# Reading an antibody interface on a bacterial response regulator

The starting design is an antibody Fv set against a response regulator, possibly a single domain of it, from a Deltaproteobacteria bacterium.

Target sequence: MDYSPDSMPVEKLRLVLVDDDVDLAMVTQAALEMEGIDVDVAHDGRAGLTLIDRVHPDVVVTDLIMPIADGLQLIQWLMARQGPPVIAISAVGSRLHAARELGAVEALVKPVHPGELAACARKVVRNAATAH

Starting design: VH: EVQLQQSGPELVQPGASVKISCKTSGYTRDTRYIHWVKQSHGKSLEWIGGIDSYRGTASYKQSFKDKATLTVDKSSSTAYMELNSLTSEDSAVYYCATFTWKYWGQGTLVTVSA VL: DILLTQSPAILSVSPGERVSFSCRASQSVIFLLHWFQQRINGSPRLLIEYASELVSGIPSRFSGSGSGTDFTLTINSVESEDIADYYCQQTFGPTKTFGSGTKLEIK

Folding the sequences together gives this model.
């Protein structure tokens, strides 16, 4: 059991980070957790979709170039199932444009400062809550 | 070790309402979301909807939007489903289940009869 | 909503035989297809998740395969305790749906 009864539930934003760069993902996860965000990590689009289905996140952050199933494929899957909002990240501008066309709610150019990413994630979740 | 305990069977009149409870014995990421499922006698399982215990927000299958209301009491770790305007079509066993479907309640039989 | 069609409705086999259950989706669910067992008077029990991943505590005689629209649950050597109804479920769509079920009988 992960929580004490007197501290539960504490409302944390839940974020799934999908990025095949294991070291960058771990550093990003740690930094976002220091910002009070609950982060789970996957390293390709298929593992990402499974993780999203298991943890029910508020927002997904995905890199766009990954093995097995890339970030554009993940965005397509999430849009088809009316999944959580997606923030795309990439060093490649044409990939970011494609991500927006597929339905990513934000697209950020790498490198992305963790503080900026945290702020973007919170904004995206706020906007999703009011779009009823 | 995660257990979902549902309230007992209900015998109710047509037109009445019933509220079914589902208490969880532990808090994990899996128990933060509770699915509700209907099973009429001899029929398949039908997803009704689910509720996020953190946000208190519910989602519903369209056919149940006007029939079911999902709520949660965080202080008691209990999710609730209220069924309104009961008819014989609502007679069924109702289950709660955790987000990943690994843990299910024992079921609550609702019988609607005059 | 994504329709799941299970066939056959009833499987009748002898103990020790291999049996397979079919589930077909009306549209691709990729790999977000799961299998449940429900014994008489019991709650559903998750056996296989994500098409082929055996759930912890489920006997290894159960296995799953398939992707897209066509999925199979297999019991390599049926035991008397396997008498139950078996359901497939998809979680790809926003509305979760279950198949009509297949009843396993032991003769």
């Amino acid at each position: 059991m992960d929580y004490s009864p007197d501290s539960m539930p504490v409302e944390k934003l839940r974020l799934v980070l999908v990025d095949d760069d294991v070291d960058l993902a771990m550093v990003t996860q740690a930094a976002l957790e220091m910002e009070g965000i609950d982060v789970d990590v996957a390293h390709d689009g298929r593992a990402g979709l499974t993780l999203i289905d298991r943890v029910h996140p508020d927002v997904v952050v995905t890199d766009l170039i990954m093995p097995i199933a890339d970030g554009l494929q993940l965005i397509q899957w999430l849009m088809a199932r009316q999944g959580p909002p997606v923030i795309a990240i990439s060093a490649v501008g044409s990939r970011l444009h494609a991500a927006r066309e597929l339905g990513a709610v934000e697209a950020l150019v790498k490198p992305v400062h963790p503080g900026e990413l945290a702020a973007c994630a919170r904004k995206v979740v706020r906007n999703a809550a009011t779009a009823h | 070790e995660v257990q979902l305990q549902q309230s007992g069977p209900e015998l109710v009149q047509p037109g009445a309402s019933v509220k079914i409870s589902c208490k969880t014995s532990g808090y994990t990421r899996d128990t933060r979301y509770i699915h509700w499922v209907k099973q009429s006698h001899g029929k398949s399982l039908e997803w009704i909807g689910g509720i996020d215990s953190y946000r208190g927000t519910a989602s519903y299958k369209q056919s149940f939007k006007d029939k079911a209301t999902l709520t949660v009491d965080k202080s008691s770790s209990t999710a609730y489903m209220e069924l309104n305007s009961l008819t014989s079509e609502d007679s069924a066993v109702y289950y709660c289940a955790t987000f990943t479907w690994k843990y299910w309640g024992q079921g609550t039989l609702v019988t609607v009869s005059a | 909503d994504i329709l799941l069609t299970q066939s056959p409705a009833i499987l009748s086999v002898s103990p020790g035989e291999r049996v397979s259950f079919s589930c077909r989706a009306s549209q691709s669910v990729i790999f977000l297809l799961h299998w449940f067992q429900q014994r008489i008077n019991g709650s559903p029990r998750l056996l296989i998740e994500y098409a082929s991943e055996l759930v912890s505590g489920i006997p290894s005689r159960f296995s799953g395969s398939g992707s897209g629209t066509d999925f199979t649950l297999t019991i390599n050597s049926v035991e008397s305790e396997d008498i139950a109804d078996y359901y497939c479920q998809q979680t790809f769509g926003p509305t979760k749906t279950f198949g009509s079920g297949t009843k396993l009988e032991i003769k």

Binder residues carry H: (heavy chain) or L: (light chain) and are numbered sequentially along each chain. Unprefixed residues belong to the target. All structures and effects on binding here are computed predictions, not measurements.

The light chain lies across two target helices, one bearing Arg46, Leu49, Asp53 and Arg54, the other Trp77 and Arg81. The heavy chain reaches the strand residues Arg14, Asp38 and Asp40 and the loop residues Met8, His56 and Asp58. Each mutant is built on and compared with the reference, the best design so far.

## Mutant 1: L:p.Lys96Glu

L:Lys96, in CDR-L3, sits near the like-charged Arg81. According to the prediction, glutamate here makes the binder much worse at holding the target. No reliable pose emerges. Reversing the charge looks attractive on paper, and the contacts do not explain the loss.

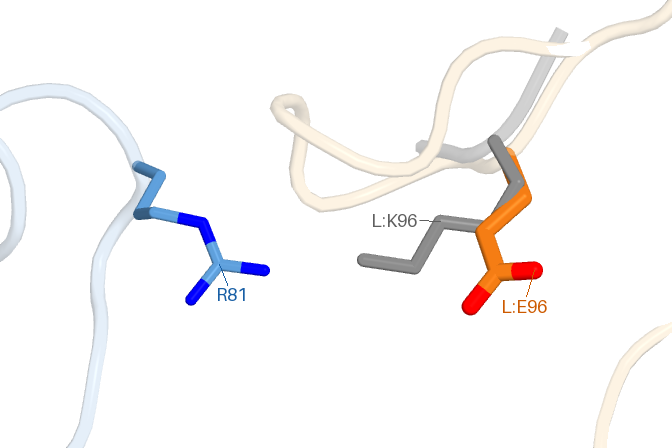
L:p.Lys96Glu beside Arg81, with the old side chain gray, the new one orange and target residues blue. Dashes in these pictures mark polar contacts in a single prediction; the description keeps to bonds found in a majority of the models.

## Mutant 2: H:p.Arg32Lys + L:p.Leu32Ile + L:p.Phe92Leu

H:Arg32 rests against Arg14 despite their shared charge, and L:Leu32 touches Leu49. L:Phe92 lies against Trp77, Ala80 and Arg81, with a backbone hydrogen bond to the last. Provided these mutations are present, the binder's hold is expected to loosen sharply. The complex cannot be modelled with confidence. Even conservative swaps alter shape, though none can be blamed individually.

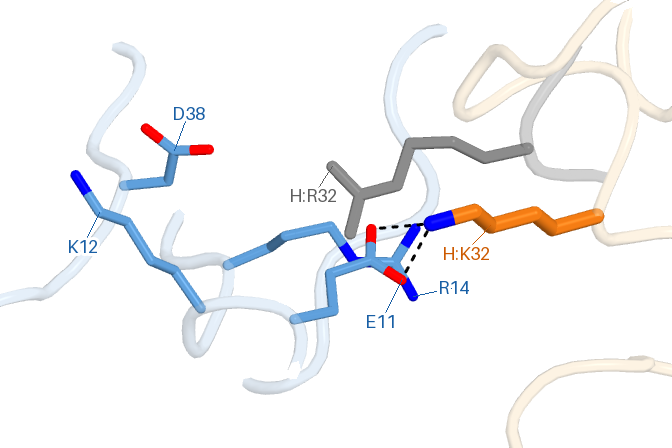
H:p.Arg32Lys with Glu11, Lys12, Arg14 and Asp38.

## Mutant 3: L:p.Tyr50Gly + L:p.Phe92Val

L:Tyr50, in CDR-L2, covers Thr50, Asp53 and Arg54 and hydrogen-bonds to Asp53, while L:Phe92 meets the Trp77 helix. Swap in this pair and the binder ends up far weaker in the model. Its placement becomes uncertain, plausibly because both helices lose an aromatic partner.

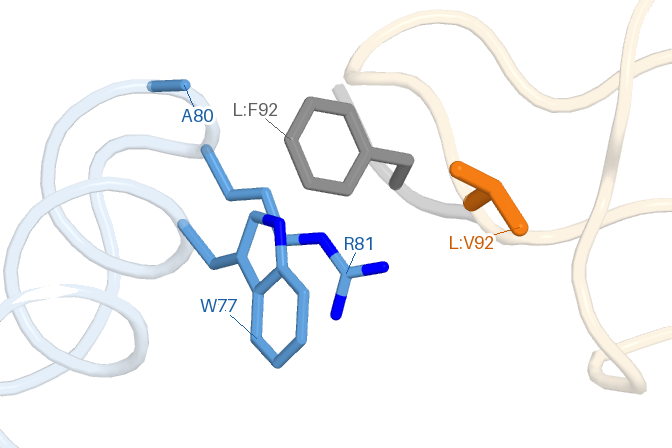
L:p.Phe92Val with Trp77, Ala80 and Arg81.

## Mutant 4: H:p.Tyr27Arg + H:p.Arg29Gly

In CDR-H1, H:Tyr27 touches Met8 and H:Arg29 forms salt bridges with Asp38 and Asp40. The prediction is that these mutations leave the binder much worse at holding the target. There is no dependable pose. Glycine cannot pair with the aspartates, a likely cost that the new arginine does not make up for.

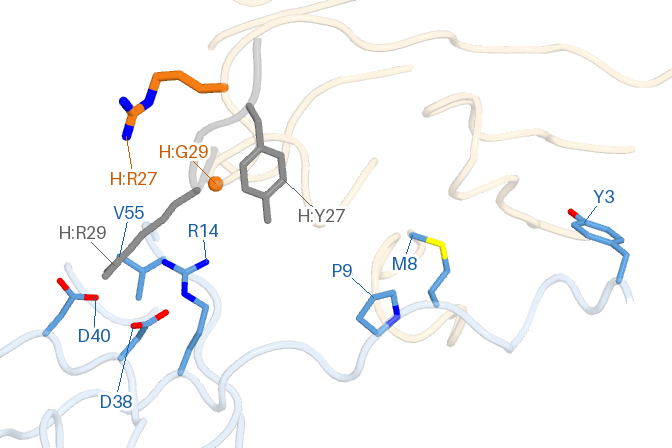
H:p.Tyr27Arg + H:p.Arg29Gly with Met8, Pro9, Arg14, Asp38 and Asp40.

## Mutant 5: H:p.Arg29Tyr

Here the arginine bridging Asp38 and Asp40 changes alone. With tyrosine present, the hold is predicted to loosen. H:Tyr29 leans on Arg14 and Val55 and hydrogen-bonds to Asp38, but a neutral side chain seems a poor substitute for a positive charge beside two carboxylates.

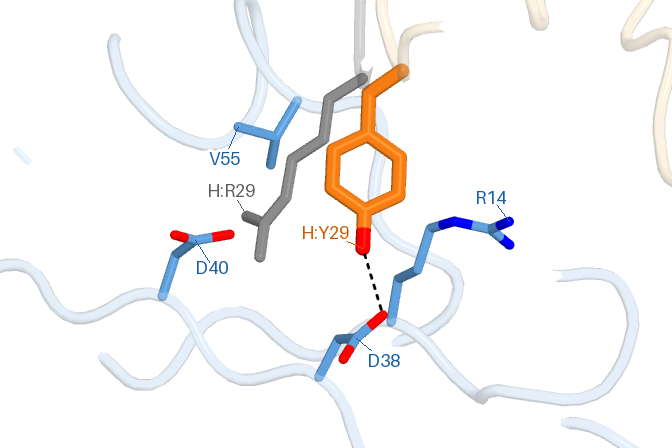
H:p.Arg29Tyr with Arg14, Asp38, Asp40 and Val55.

## Mutant 6: H:p.Arg32Tyr + L:p.Phe92Val

H:Arg32 abuts Arg14, and L:Phe92 spans Trp77, Ala80 and Arg81. Swap in both mutations and the modelled binder ends up much weaker, with no trustworthy pose. Any relief of charge repulsion is apparently outweighed, though either mutation could be responsible.

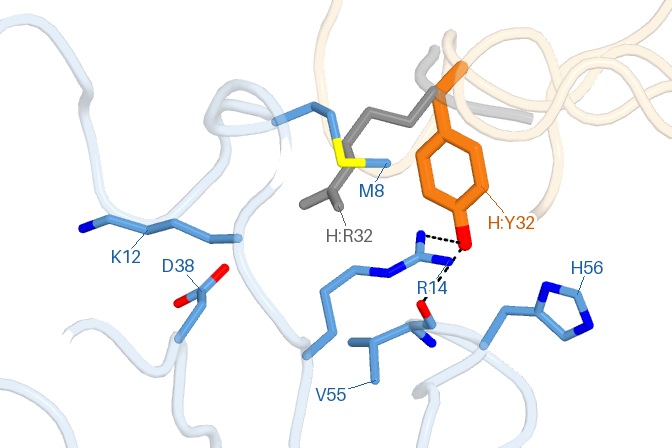
H:p.Arg32Tyr with Lys12, Arg14, Asp38, Val55 and His56.

## Mutant 7: H:p.Tyr33Thr + L:p.Thr91Trp + L:p.Gly93Gln

H:Tyr33 rests on His56. L:Thr91 hydrogen-bonds to Asp53 and, through the backbone, to Arg81, which L:Gly93 only grazes. According to the prediction, this trio makes the binder far worse at holding the target. The pose is unresolved. Tryptophan lacks threonine's hydroxyl, and the two larger side chains may crowd CDR-L3.

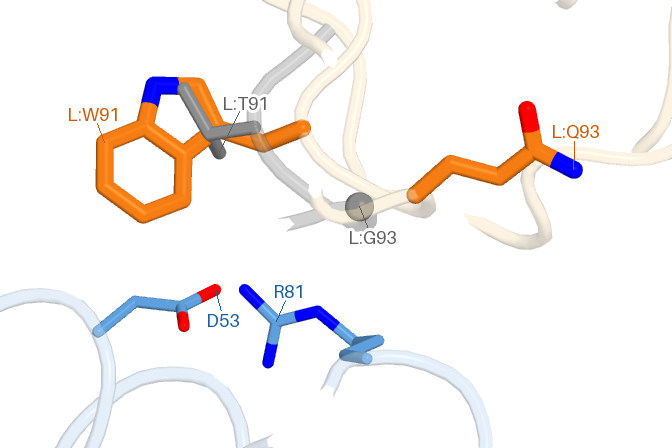
L:p.Thr91Trp + L:p.Gly93Gln with Asp53 and Arg81.

## Mutant 8: H:p.Thr31Ser + H:p.Thr100Asn

H:Thr31 has no steady target contact, while H:Thr100, in CDR-H3, sits against Arg54. Provided both mutations are present, the hold is expected to tighten, and this mutant becomes the reference. H:Ser31 stays clear and H:Asn100 only brushes Arg54. Elsewhere, H:Tyr54 gains contact with Lys12 and Leu13, and H:Asp52 nears the like-charged Asp58. The benefit may come indirectly, from the loops resettling.

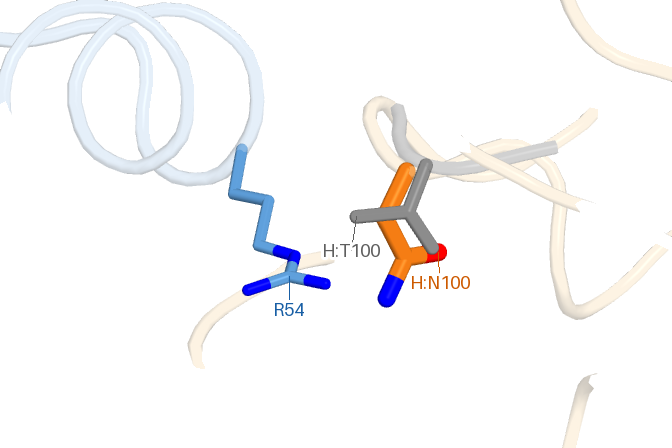
H:p.Thr100Asn with Arg54.

## Mutant 9: L:p.Leu32Ile + L:p.Tyr50Glu

L:Leu32 now touches Leu49 and Asp53, and L:Tyr50 still covers Thr50, Asp53 and Arg54. Swap in this pair and the binder ends up far weaker by prediction. No convincing pose is found. Glutamate might suit Arg54, but it sacrifices the ring and could repel Asp53. The isoleucine's share is unknown.

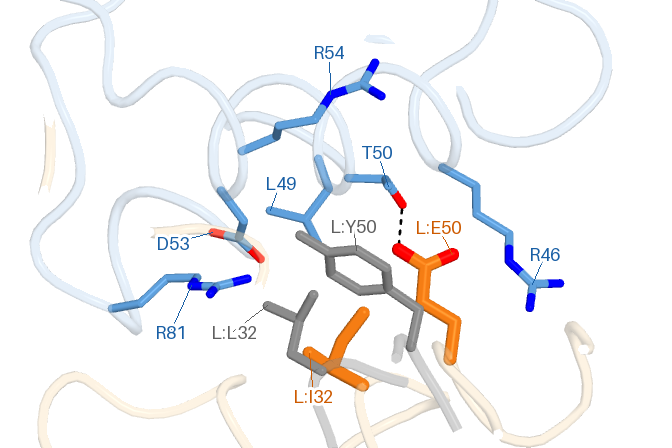
L:p.Leu32Ile + L:p.Tyr50Glu with Leu49, Thr50, Asp53 and Arg54.

## Mutant 10: L:p.Ile30Leu

L:Ile30, in CDR-L1, leans on Trp77. According to the prediction, leucine makes the binder no better or worse at holding the target, so the reference stays. L:Leu30 keeps that contact, although H:Tyr54 loses touch with Asp58. Either aliphatic shape seems to suit the indole ring.

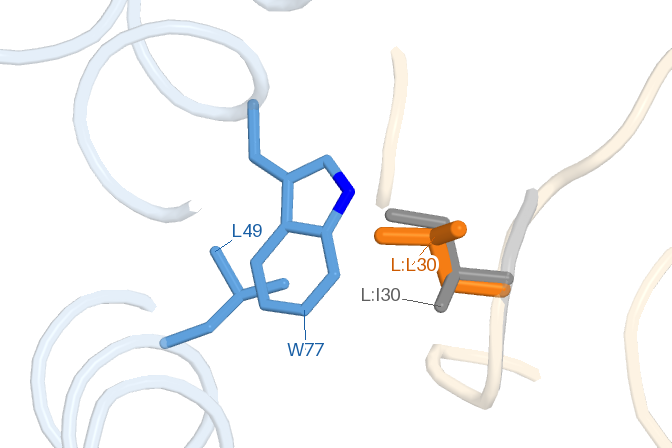
L:p.Ile30Leu with Leu49 and Trp77.

## Mutant 11: H:p.Tyr54Leu

H:Tyr54, in CDR-H2, touches Glu11, Lys12, Leu13 and Asp58 and hydrogen-bonds to the Leu13 backbone. With leucine present, the modelled hold loosens. H:Leu54 reaches only Glu11, while L:Phe31 gains contact with Trp77. Tyrosine's broad ring and hydroxyl probably fit this stretch better.

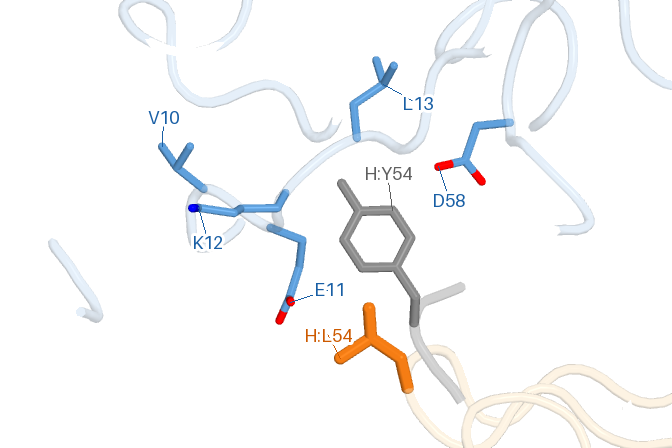
H:p.Tyr54Leu with Glu11, Lys12, Leu13 and Asp58.

## Mutant 12: H:p.Arg29Leu + H:p.Tyr54Arg + L:p.Ile30Met

H:Arg29 bridges Asp38 and Asp40 and touches Arg14, H:Tyr54 lies along Glu11 to Leu13, and L:Ile30 meets Trp77. Swap in all three mutations and the binder is predicted to end up much weaker. H:Arg54 forms a salt bridge with Glu11 and bonds to the Lys12 backbone, and L:Met30 keeps Trp77, but H:Leu29 merely skims Arg14. Losing the aspartate bridges probably contributes, as mutant 5 suggests.

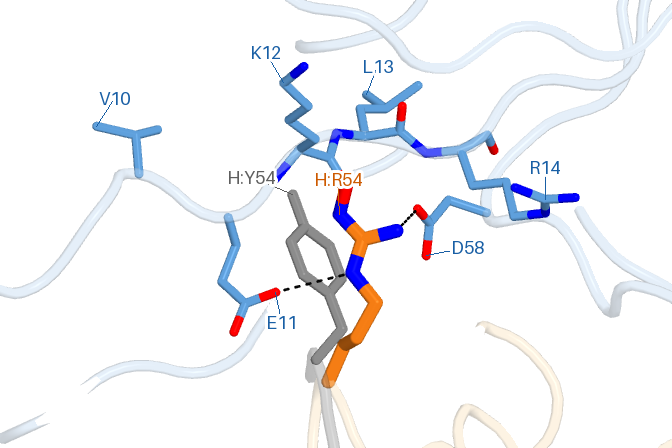
H:p.Tyr54Arg with Glu11, Lys12, Leu13 and Asp58.

## Mutant 13: H:p.Tyr33Lys + H:p.Asp52Asn + L:p.Phe31Glu

H:Tyr33 rests on His56, H:Asp52 sits near Asp58, and L:Phe31 touches Arg46 and Leu49. According to the prediction, these mutations make the binder better at holding the target, giving a new reference. H:Lys33 adds a hydrogen bond to the His56 backbone, H:Asn52 makes no steady contact, and L:Glu31 forms a salt bridge with Arg46. L:Phe92 picks up Leu49, while H:Tyr54 leaves Lys12 and Leu13 and H:Arg32 loses a bridge to Asp58. Better charge matching is a plausible reason, but no single mutation can take the credit.

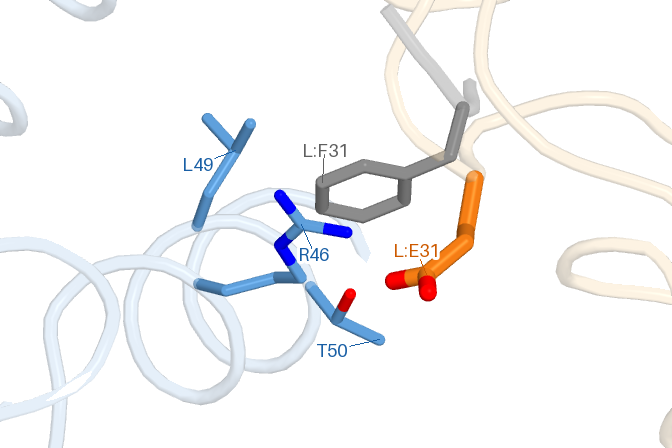
L:p.Phe31Glu with Arg46, Leu49 and Thr50.

## Mutant 14: H:p.Lys33His + L:p.Glu31Pro + L:p.Leu32His

H:Lys33 bonds to the His56 backbone, L:Glu31 pairs with Arg46, and L:Leu32 touches Leu49 and Asp53. Provided these mutations are present, the predicted hold loosens greatly. The model settles on no firm pose. Proline removes the salt bridge and may distort CDR-L1, while histidine is a more polar neighbor for Leu49.

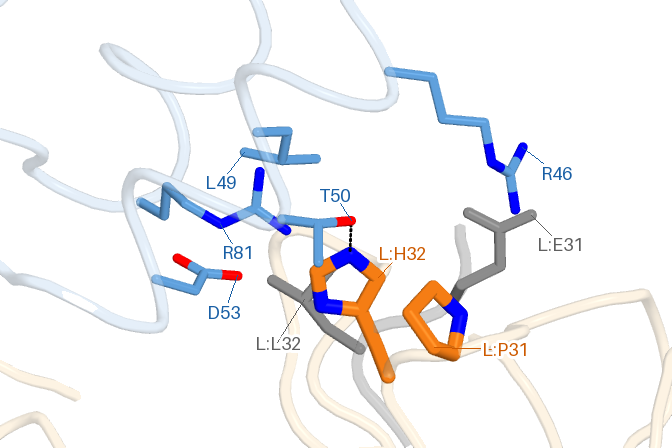
L:p.Glu31Pro + L:p.Leu32His with Arg46, Leu49 and Asp53.

## Mutant 15: H:p.Arg55Lys + L:p.Tyr50Phe

H:Arg55 forms a salt bridge with Asp58, and L:Tyr50 hydrogen-bonds to Asp53 and the Arg54 backbone. Swap in this pair and the binder ends up far weaker in the model, with its pose in doubt. Charge and ring both survive, so the missing hydroxyl, arginine's forked tip, or both may matter.

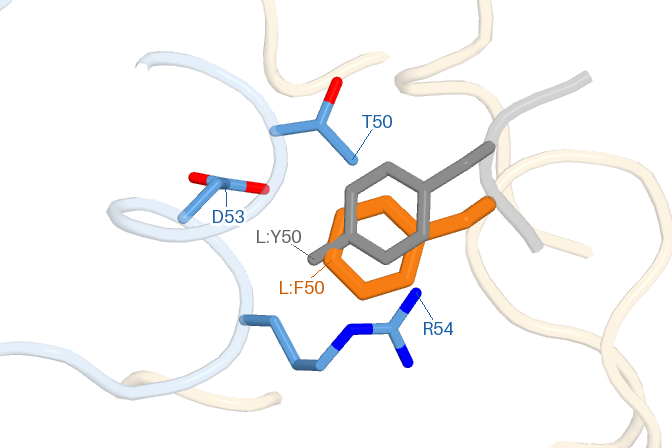
L:p.Tyr50Phe with Thr50, Asp53 and Arg54.

## Mutant 16: H:p.Thr57Ile + L:p.Pro94Asp

H:Thr57 grazes the terminal His132, and L:Pro94 sits against Arg81 and Gln82. The prediction is that these mutations make the binder worse at holding the target. H:Ile57 settles against His132, and L:Asp94 keeps both neighbors and hydrogen-bonds to Gln82. H:Arg32 regains Arg14 and Asp58, but L:Ile30 loses Leu49 and L:Glu31 fits less closely against Arg46. Proline's rigidity may have helped seat the light chain.

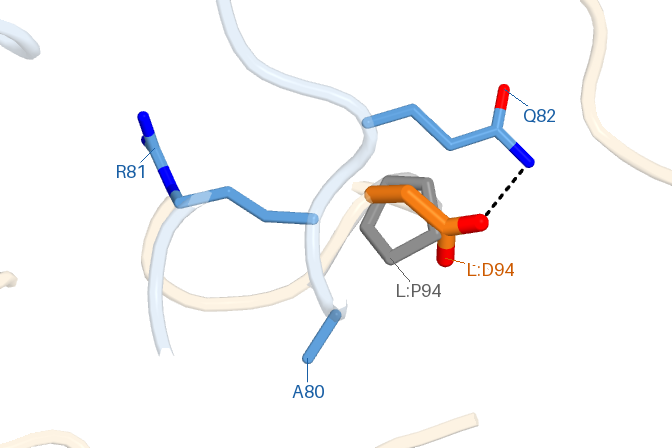
L:p.Pro94Asp with Ala80, Arg81 and Gln82.

## Mutant 17: H:p.Phe99Gly

H:Phe99, in CDR-H3, now touches only His56. With glycine present, the hold is predicted to tighten, and this mutant becomes the reference. H:Gly99 has no steady contact, but H:Arg29 gains a backbone hydrogen bond to Arg14, and H:Arg32 meets Arg14 and bonds to the His56 backbone. Removing the ring may let CDR-H1 sit closer.

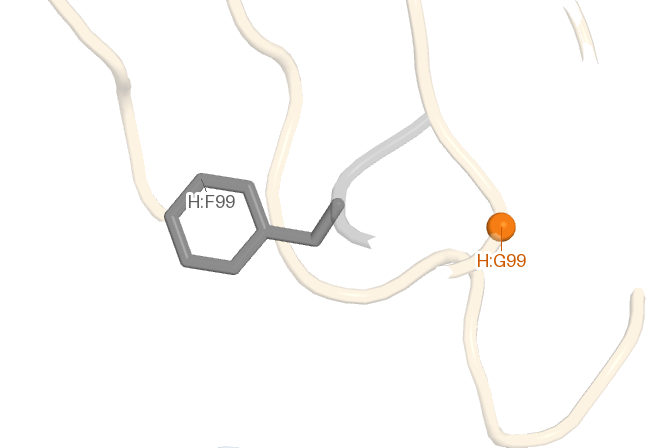
H:p.Phe99Gly, with the old binder laid onto the new pose and no target residue close enough to draw.

## The final design

Mutant 17 is the best overall, with a confidently modelled interface and far better predicted binding than the start. It carries H:p.Thr31Ser + H:p.Tyr33Lys + H:p.Asp52Asn + H:p.Phe99Gly + H:p.Thr100Asn + L:p.Phe31Glu.

Final design: VH: EVQLQQSGPELVQPGASVKISCKTSGYTRDSRKIHWVKQSHGKSLEWIGGINSYRGTASYKQSFKDKATLTVDKSSSTAYMELNSLTSEDSAVYYCATGNWKYWGQGTLVTVSA VL: DILLTQSPAILSVSPGERVSFSCRASQSVIELLHWFQQRINGSPRLLIEYASELVSGIPSRFSGSGSGTDFTLTINSVESEDIADYYCQQTFGPTKTFGSGTKLEIK

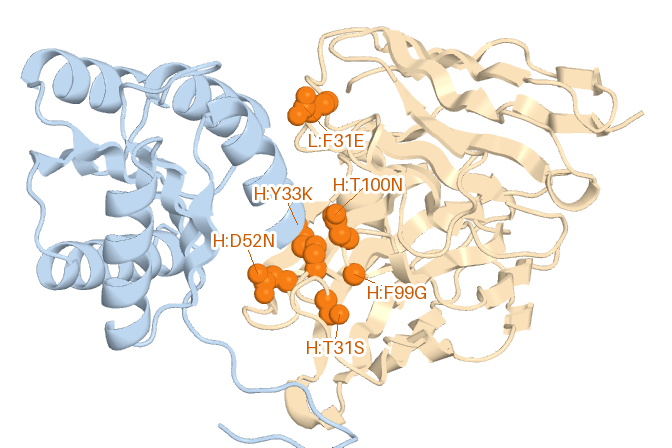
The final complex, with the target pale blue, the binder pale orange and side chains that differ from the start as orange spheres.

## What this target wants

On the heavy chain, the predictions favor H:Arg29 against Asp38 and Asp40, tyrosine over leucine at H:54 near Glu11, and glycine over phenylalanine at H:99. H:Arg32 and H:Arg55 both pair with Asp58 in the final model, and H:Lys33 meets His56, though none is tested alone.

On the light chain, they favor isoleucine or leucine at L:30 against Trp77. Evidence from combined mutations supports L:Glu31 at Arg46, nonpolar L:Leu32 and L:Phe92 around Leu49 and Trp77, hydroxyl-bearing L:Tyr50 and L:Thr91 at Asp53, and L:Pro94 at Arg81. The untested L:Glu49 and L:Glu53 supply acidic partners for Arg54.

The predictions argue against neutralizing H:Arg29, replacing L:Tyr50 or L:Phe92, and adding bulk to CDR-L3. They also warn against assuming that nearby like charges need fixing: L:Lys96 remains beside Arg81, and reversing its charge is predicted to weaken binding greatly.